# Substitutions in a nanobody designed against a Barstar family protein

The target is a Barstar family protein from Paenibacillus, possibly a single domain of it: MINNNIDLTLGQPYFYIKKGDLSEFTNLLWDLRRVNEQWIARLVRGTKCNTTENLFNEFSAVFQFPWYFGENWNAFDECINDFSWLNAESYVLFISNSEALLELNMESLVTFLNIMKNTIMEWEQDRDFGAMKTSPIPFKIIFHSTEGNAQKVINKFQELGIDLVII

The starting nanobody, numbered sequentially along its chain, is: QVQLQESGGGLVQAGGSLRLSCAASGRTDSIYYMGWFRQAPGTEREFVAAITTKIGRTYYADSVKGRFTISIDKAKNTVYLQMNSLKPEDTAVYYCAALTGRRSRNAELYWGQGTQVTVSS

The predicted pose of the binder on its target:
């Protein structure tokens, strides 16, 4: 059972941050995977997402984006909002070393966070268009940062409209 | 507002082919999905095929897989349904549909007037 006060039900909070060692962060991911097989918890490595191109590669591998993924923001947005190949009762995205996430491209970071914020809110609504029918599904993002970088990440995300719940 | 205009329906013998077209006009930039549904008398409207307007990902009902192909011409905001190997059970009014969002709360669903497809034995 998870003892870090993460709420995997519909509604806020949507965004969490865990400070400290990466090993504790990956243990949390492992603990979540063991609770319910219908939860899809996946790890994206922030250190592999320092550029937009690298982010697309990491997400494509982690979430198994279809072969036709065009590696642009429109294609990314469509894939993360489709997941017809990745059916789940809940999605939980773990992002390690979030201080490195798009660290050299603030414009891309703004775009990414806006897409993810909209994605979470959209997954909490019905989709009913033929074969793409889905019920509301919680989508949560848990960020990791080292202790020394955590306050910078928290402040940066706050400025971009993302309030992180510290766990 | 989105307007949808279908064309291409008609009468065809079993085993034949037809190509349906659906041109979208108005606020087409807001459309995320376009597709086709069909309704035979005395039945509920059923999903046939859909395509995403940004990437072009396609979805098909099991009853039409391998026989029908949906495609899009983004420059013309037009979707096509190529229907091959037609069967009498494909007889229905075919409706073009467009959805302006991905999810129900911010989405508007638009329908065309329908075009009759009749497959004779």

Nothing here is measured in the laboratory; both the structures and the effect of each substitution are computed predictions.

(1) L109Y, in CDR3, ranks higher than the starting design and becomes the parent. The leucine rests against target F129, and the tyrosine keeps this contact while adding a hydrogen bond to the backbone of target D128. An aromatic ring with a polar tip plausibly suits a phenylalanine lying beside accessible main chain. Elsewhere, binder I55 gains contact with target P66 and C79, binder Y59 gains a hydrogen bond to target S84, and binder R57 loses its bond to target Y68.

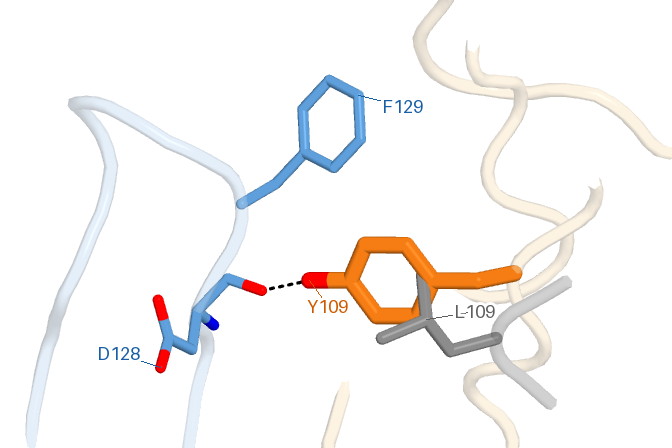
L109Y, with the old side chain in gray, the new one in orange, and target D128 and F129 in blue. Dashes in these pictures mark polar contacts in a single prediction; the discussion ignores those that don't recur across predictions.

(2) Y109N is predicted to destabilize the complex, so the parent keeps Y109. Asparagine makes no lasting contact with the target, giving up both the packing against F129 and the bond to the D128 backbone. Although its amide can form hydrogen bonds, it probably lacks the reach and nonpolar surface that this site favors.

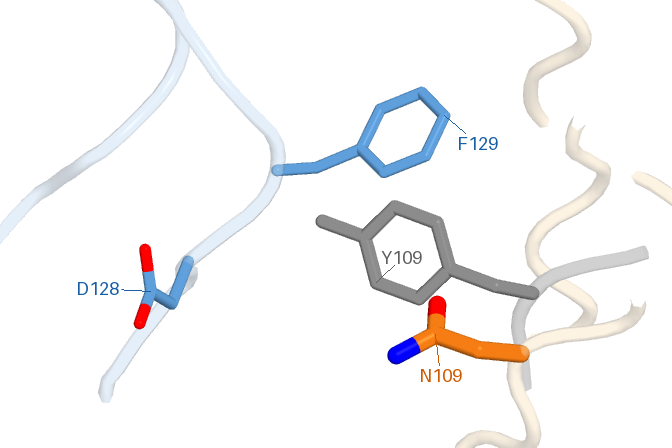
Y109N beside target D128 and F129.

(3) R57N, in CDR2, leaves the ranking essentially unchanged and is not carried forward. The arginine hydrogen-bonds to target S84 and lies against W85, whereas the asparagine bonds to target Y68, D82 and S84 but leaves the tryptophan. The added polar contacts may simply offset the lost packing.

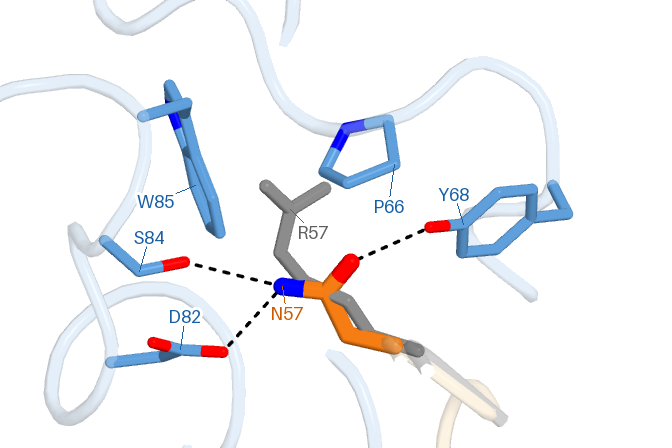
R57N among target P66, Y68, D82, S84 and W85.

(4) The CDR3 mutant N106T is computed to be about neutral, and N106 stays. Both side chains only graze target Q125, which suggests a peripheral position. Packing is lost between binder F37 and target F129, and between binder Y59 and target S84, without evident cost.

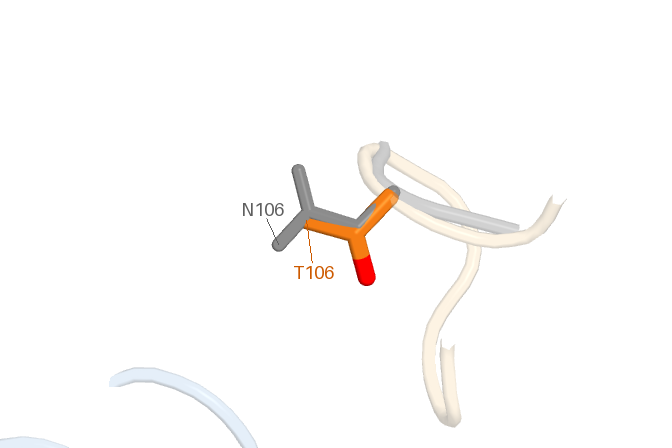
N106T, with no target residue near enough to be drawn.

(5) With G56L, in CDR2, the modelled interaction gets weaker, and the glycine is retained. G56 has only glancing contact with target Y68 and E78, and the leucine merely brushes Y68, so the contacts do not explain the result. Glycine may permit a loop conformation that is less accessible to leucine.

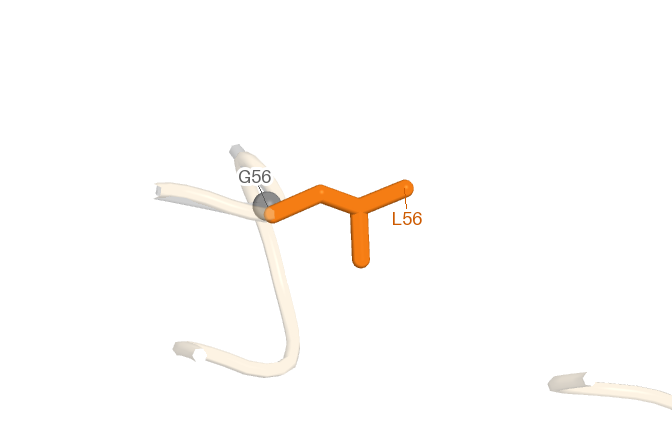
G56L, with no target residue within drawing distance.

(6) R57Y is predicted to stabilize the complex and joins L109Y in the parent. The tyrosine gives up the arginine's hydrogen bond to target S84 but packs against that residue and P66, while still meeting W85. Proline and tryptophan offer good surfaces for an aromatic ring. Together with the neutral asparagine mutant, this suggests that position 57 gains more from packing than from extra hydrogen bonds.

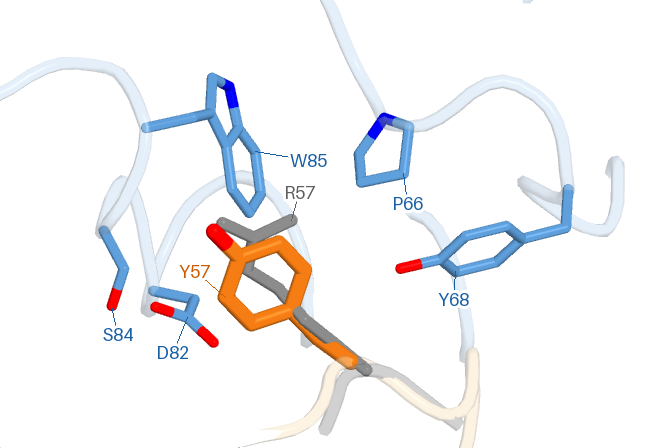
R57Y among target P66, Y68, D82, S84 and W85.

(7) T53Y, in CDR2, ranks far lower than the parent and is discarded. The threonine hydrogen-bonds to target E78 through its backbone, and the mutant cannot be placed reliably on the target. Since tyrosine has the same backbone groups, the likelier problem is that its bulk disturbs the loop that presents them.

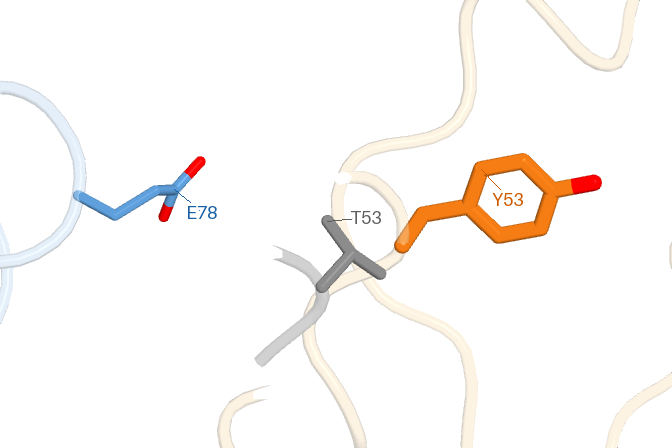
T53Y beside target E78.

(8) R103L, in CDR3, is computed to be strongly unfavorable, and the parent stands. The arginine hydrogen-bonds to the backbone of target N81 and E122 and lies along E122, W123, Q125 and R127, despite the like charge of R127. No dependable binding mode emerges for the mutant. Leucine is shorter and has no side-chain donors, so it presumably cannot anchor the loop to the target's main chain.

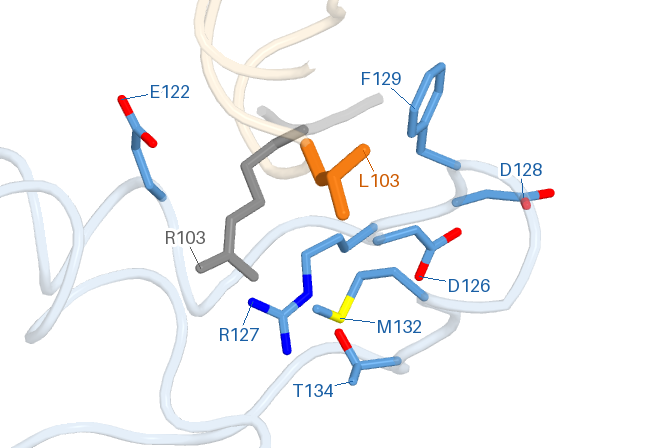
R103L, laid onto the parent's pose, with target E122, D126, R127, D128, F129, M132 and T134.

(9) The modelled interaction gets much weaker with Y59S, in CDR2, which is not adopted. In the parent, Y59 hydrogen-bonds to target D82 and S84 and packs against S84 and M132. The mutant's placement is too uncertain to assign contacts. Serine retains a hydroxyl, but probably holds it too close to the binder's backbone to reach the same partners.

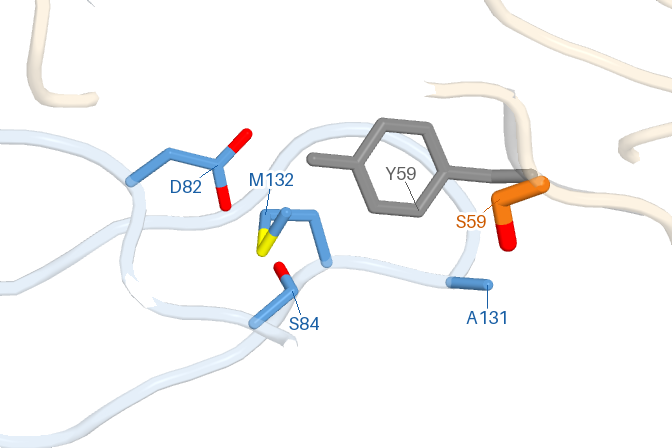
Y59S, superimposed on the parent's pose, with target D82, S84, A131 and M132.

(10) Y109D ranks lower, and the tyrosine again stays. Like asparagine, aspartate keeps no persistent hold on the target, losing the contacts with F129 and the D128 backbone. Its charge could be unwelcome near target D128, but the uncharged amide also ranks lower, so loss of a large packing side chain is the simpler explanation.

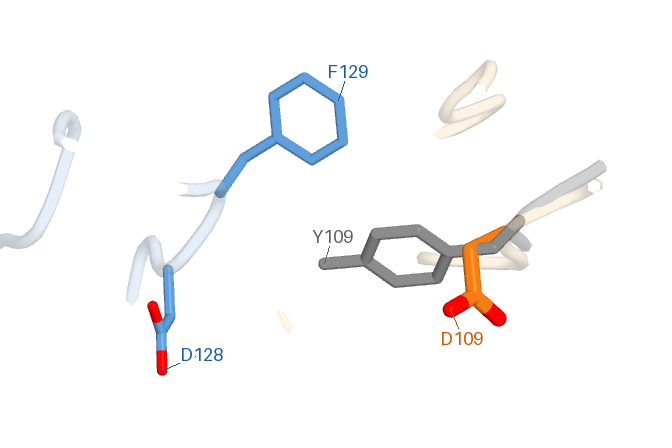
Y109D beside target D128 and F129.

(11) R103N is predicted to destabilize the complex and is set aside. Of the arginine's broad footprint on the target, only packing against Q125 survives, and the bonds to the N81 and E122 backbone disappear. Binder R105 also loses its backbone bond to target Q125, while binder R102 comes near the like charge of target R127. Polarity alone appears insufficient at 103 without arginine's length and guanidinium group.

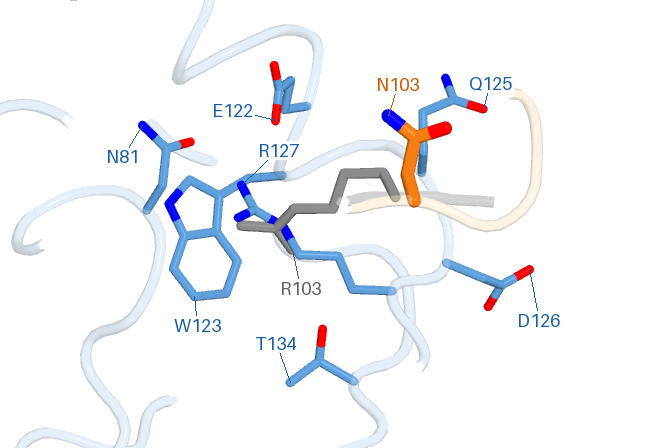
R103N with target N81, E122, W123, Q125, D126, R127 and T134.

(12) For T52Y, in CDR2, the computed effect is highly unfavorable, so T52 remains. The threonine both hydrogen-bonds to target E78 and sits against it, whereas the mutant has no trustworthy modelled position. As at neighboring position 53, a large ring may not fit where the loop closely approaches this glutamate.

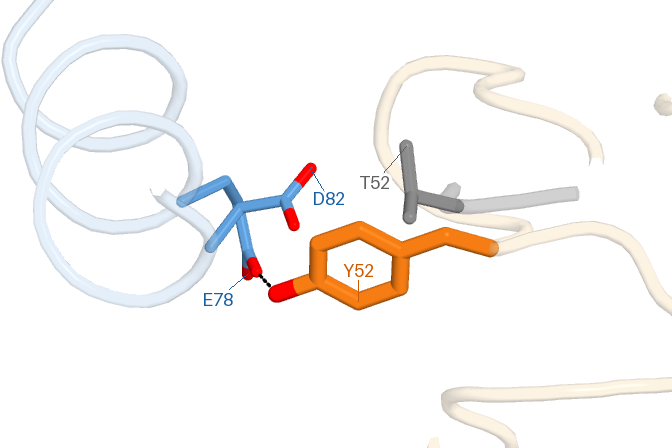
T52Y beside target E78 and D82.

(13) Y59F ranks far below the parent and is not kept. Phenylalanine preserves the ring that meets target S84 and M132 in the parent, but lacks the hydroxyl that bonds to D82 and S84. The mutant's own contacts cannot be read with confidence. Because only the hydroxyl is removed, its hydrogen bonds appear central to the predicted interface.

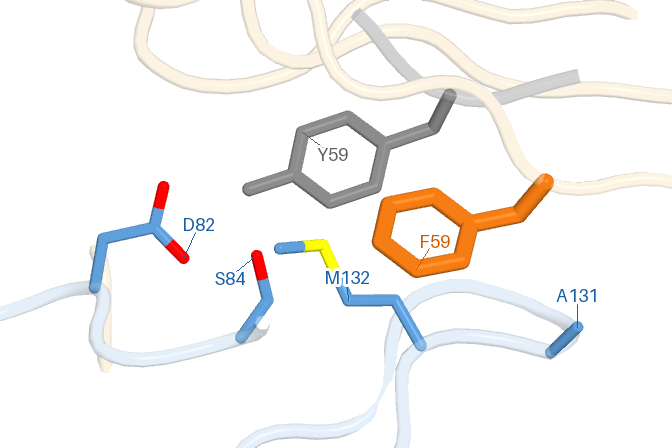
Y59F with target D82, S84, A131 and M132.

(14) With R105S, in CDR3, the modelled interaction gets stronger, and the substitution enters the parent alongside R57Y/L109Y. The arginine touches target Q125 and bonds to it through the binder's backbone; the serine keeps the contact and bonds through its side chain. Neighboring binder S104 also gains a hydrogen bond to target D126. A smaller, uncharged residue may let CDR3 settle better against this target loop.

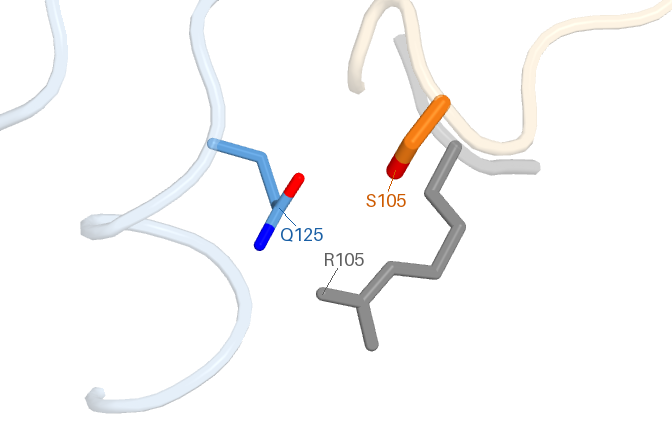
R105S beside target Q125.

(15) S105A ranks about level with the parent, which keeps its serine. Alanine still rests against target Q125 but cannot form the side-chain hydrogen bond. That bond therefore seems dispensable, and the preceding gain more likely comes from removing the arginine's bulk or charge.

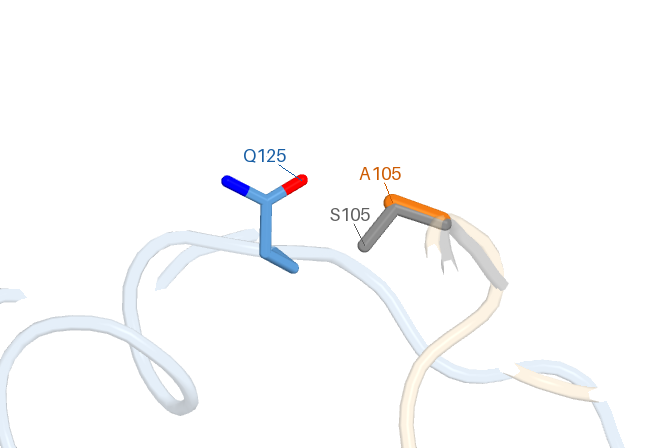
S105A beside target Q125.

(16) L99M, in CDR3, is computed to be unfavorable and is dropped. Both side chains contact target F129. The mutant adds packing of binder Y33, F37 and A97 against target R127, G130 and F129 respectively, but loses the side-chain bond from binder S104 to target D126. These mixed changes do not clearly explain the result, although that loss or methionine's greater flexibility may contribute.

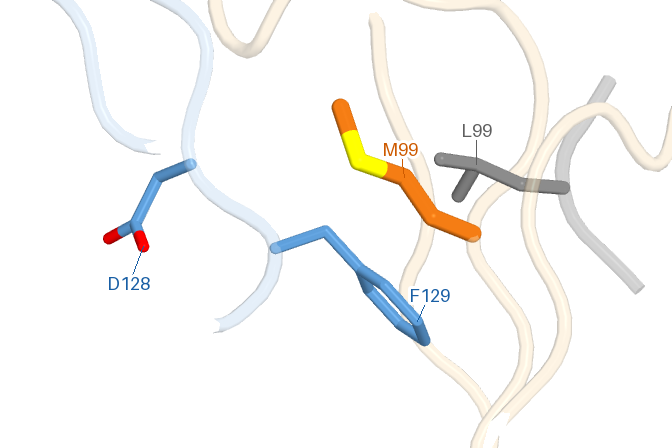
L99M beside target D128 and F129.

(17) Y59H is predicted to destabilize the complex greatly, leaving the parent unchanged. Histidine maintains contact with target M132 but no longer engages D82 or S84. Binder S104 also loses its side-chain bond to target D126, while binder A97 gains packing against target F129 and binder S105 a backbone bond to target Q125. Histidine is aromatic and polar, yet apparently too short to replace the tyrosine hydroxyl.

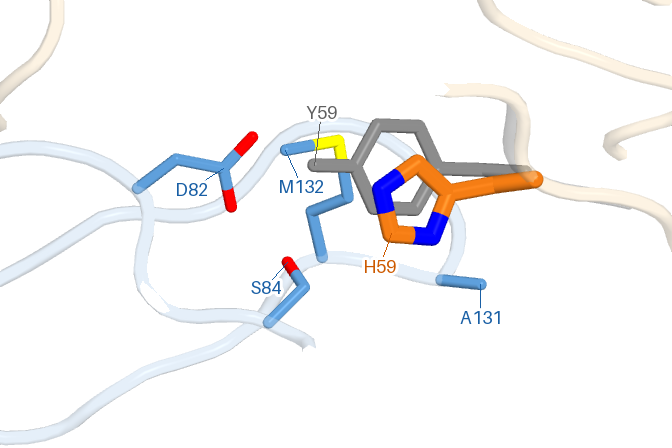
Y59H with target D82, S84, A131 and M132.

The best design overall is R57Y/R105S/L109Y, which ranks far higher than the starting nanobody and has an interface predicted with moderate confidence. Its sequence is: QVQLQESGGGLVQAGGSLRLSCAASGRTDSIYYMGWFRQAPGTEREFVAAITTKIGYTYYADSVKGRFTISIDKAKNTVYLQMNSLKPEDTAVYYCAALTGRRSSNAEYYWGQGTQVTVSS

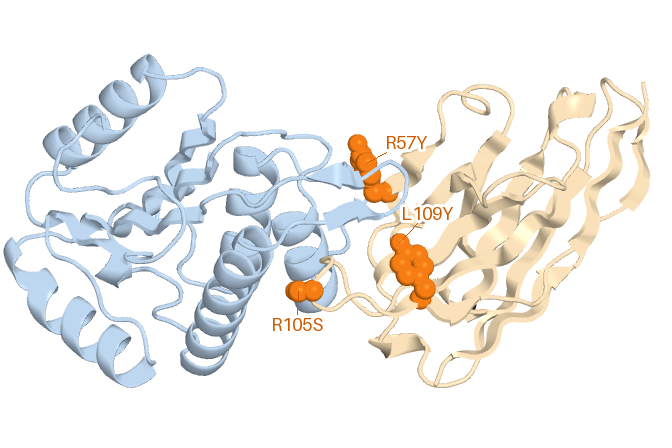
The final complex, with the target in pale blue, the binder in pale orange, and the side chains of R57Y/R105S/L109Y as orange spheres.

Against this target, the predictions favor a binder whose polar anchors have both the reach and the chemistry to meet their partners. Binder position 59 calls for tyrosine, which bonds to target D82 and S84; serine, phenylalanine and histidine all rank far lower. Position 103 favors arginine, which reaches the backbone of target N81 and E122, over leucine or asparagine. Near target E78, CDR2 fares best with compact threonines at 52 and 53 and glycine at 56, and the bulkier replacements tried there are best avoided.

The predictions also favor packing around these anchors, with tyrosine at 57 against target P66 and W85, and tyrosine at 109 and leucine at 99 against target F129. Short polar residues at 109 and methionine at 99 are disfavored. The bond from Y109 to target D128 is absent from the final model, so ring packing may be its more dependable contribution. At 105, a small residue such as serine or alanine is preferred to arginine. Binder I55, nestled among target P66, Y68, A75, E78 and C79, and binder R102, salt-bridged to target D77 and E122, also support the modelled interface, although no substitution tests them.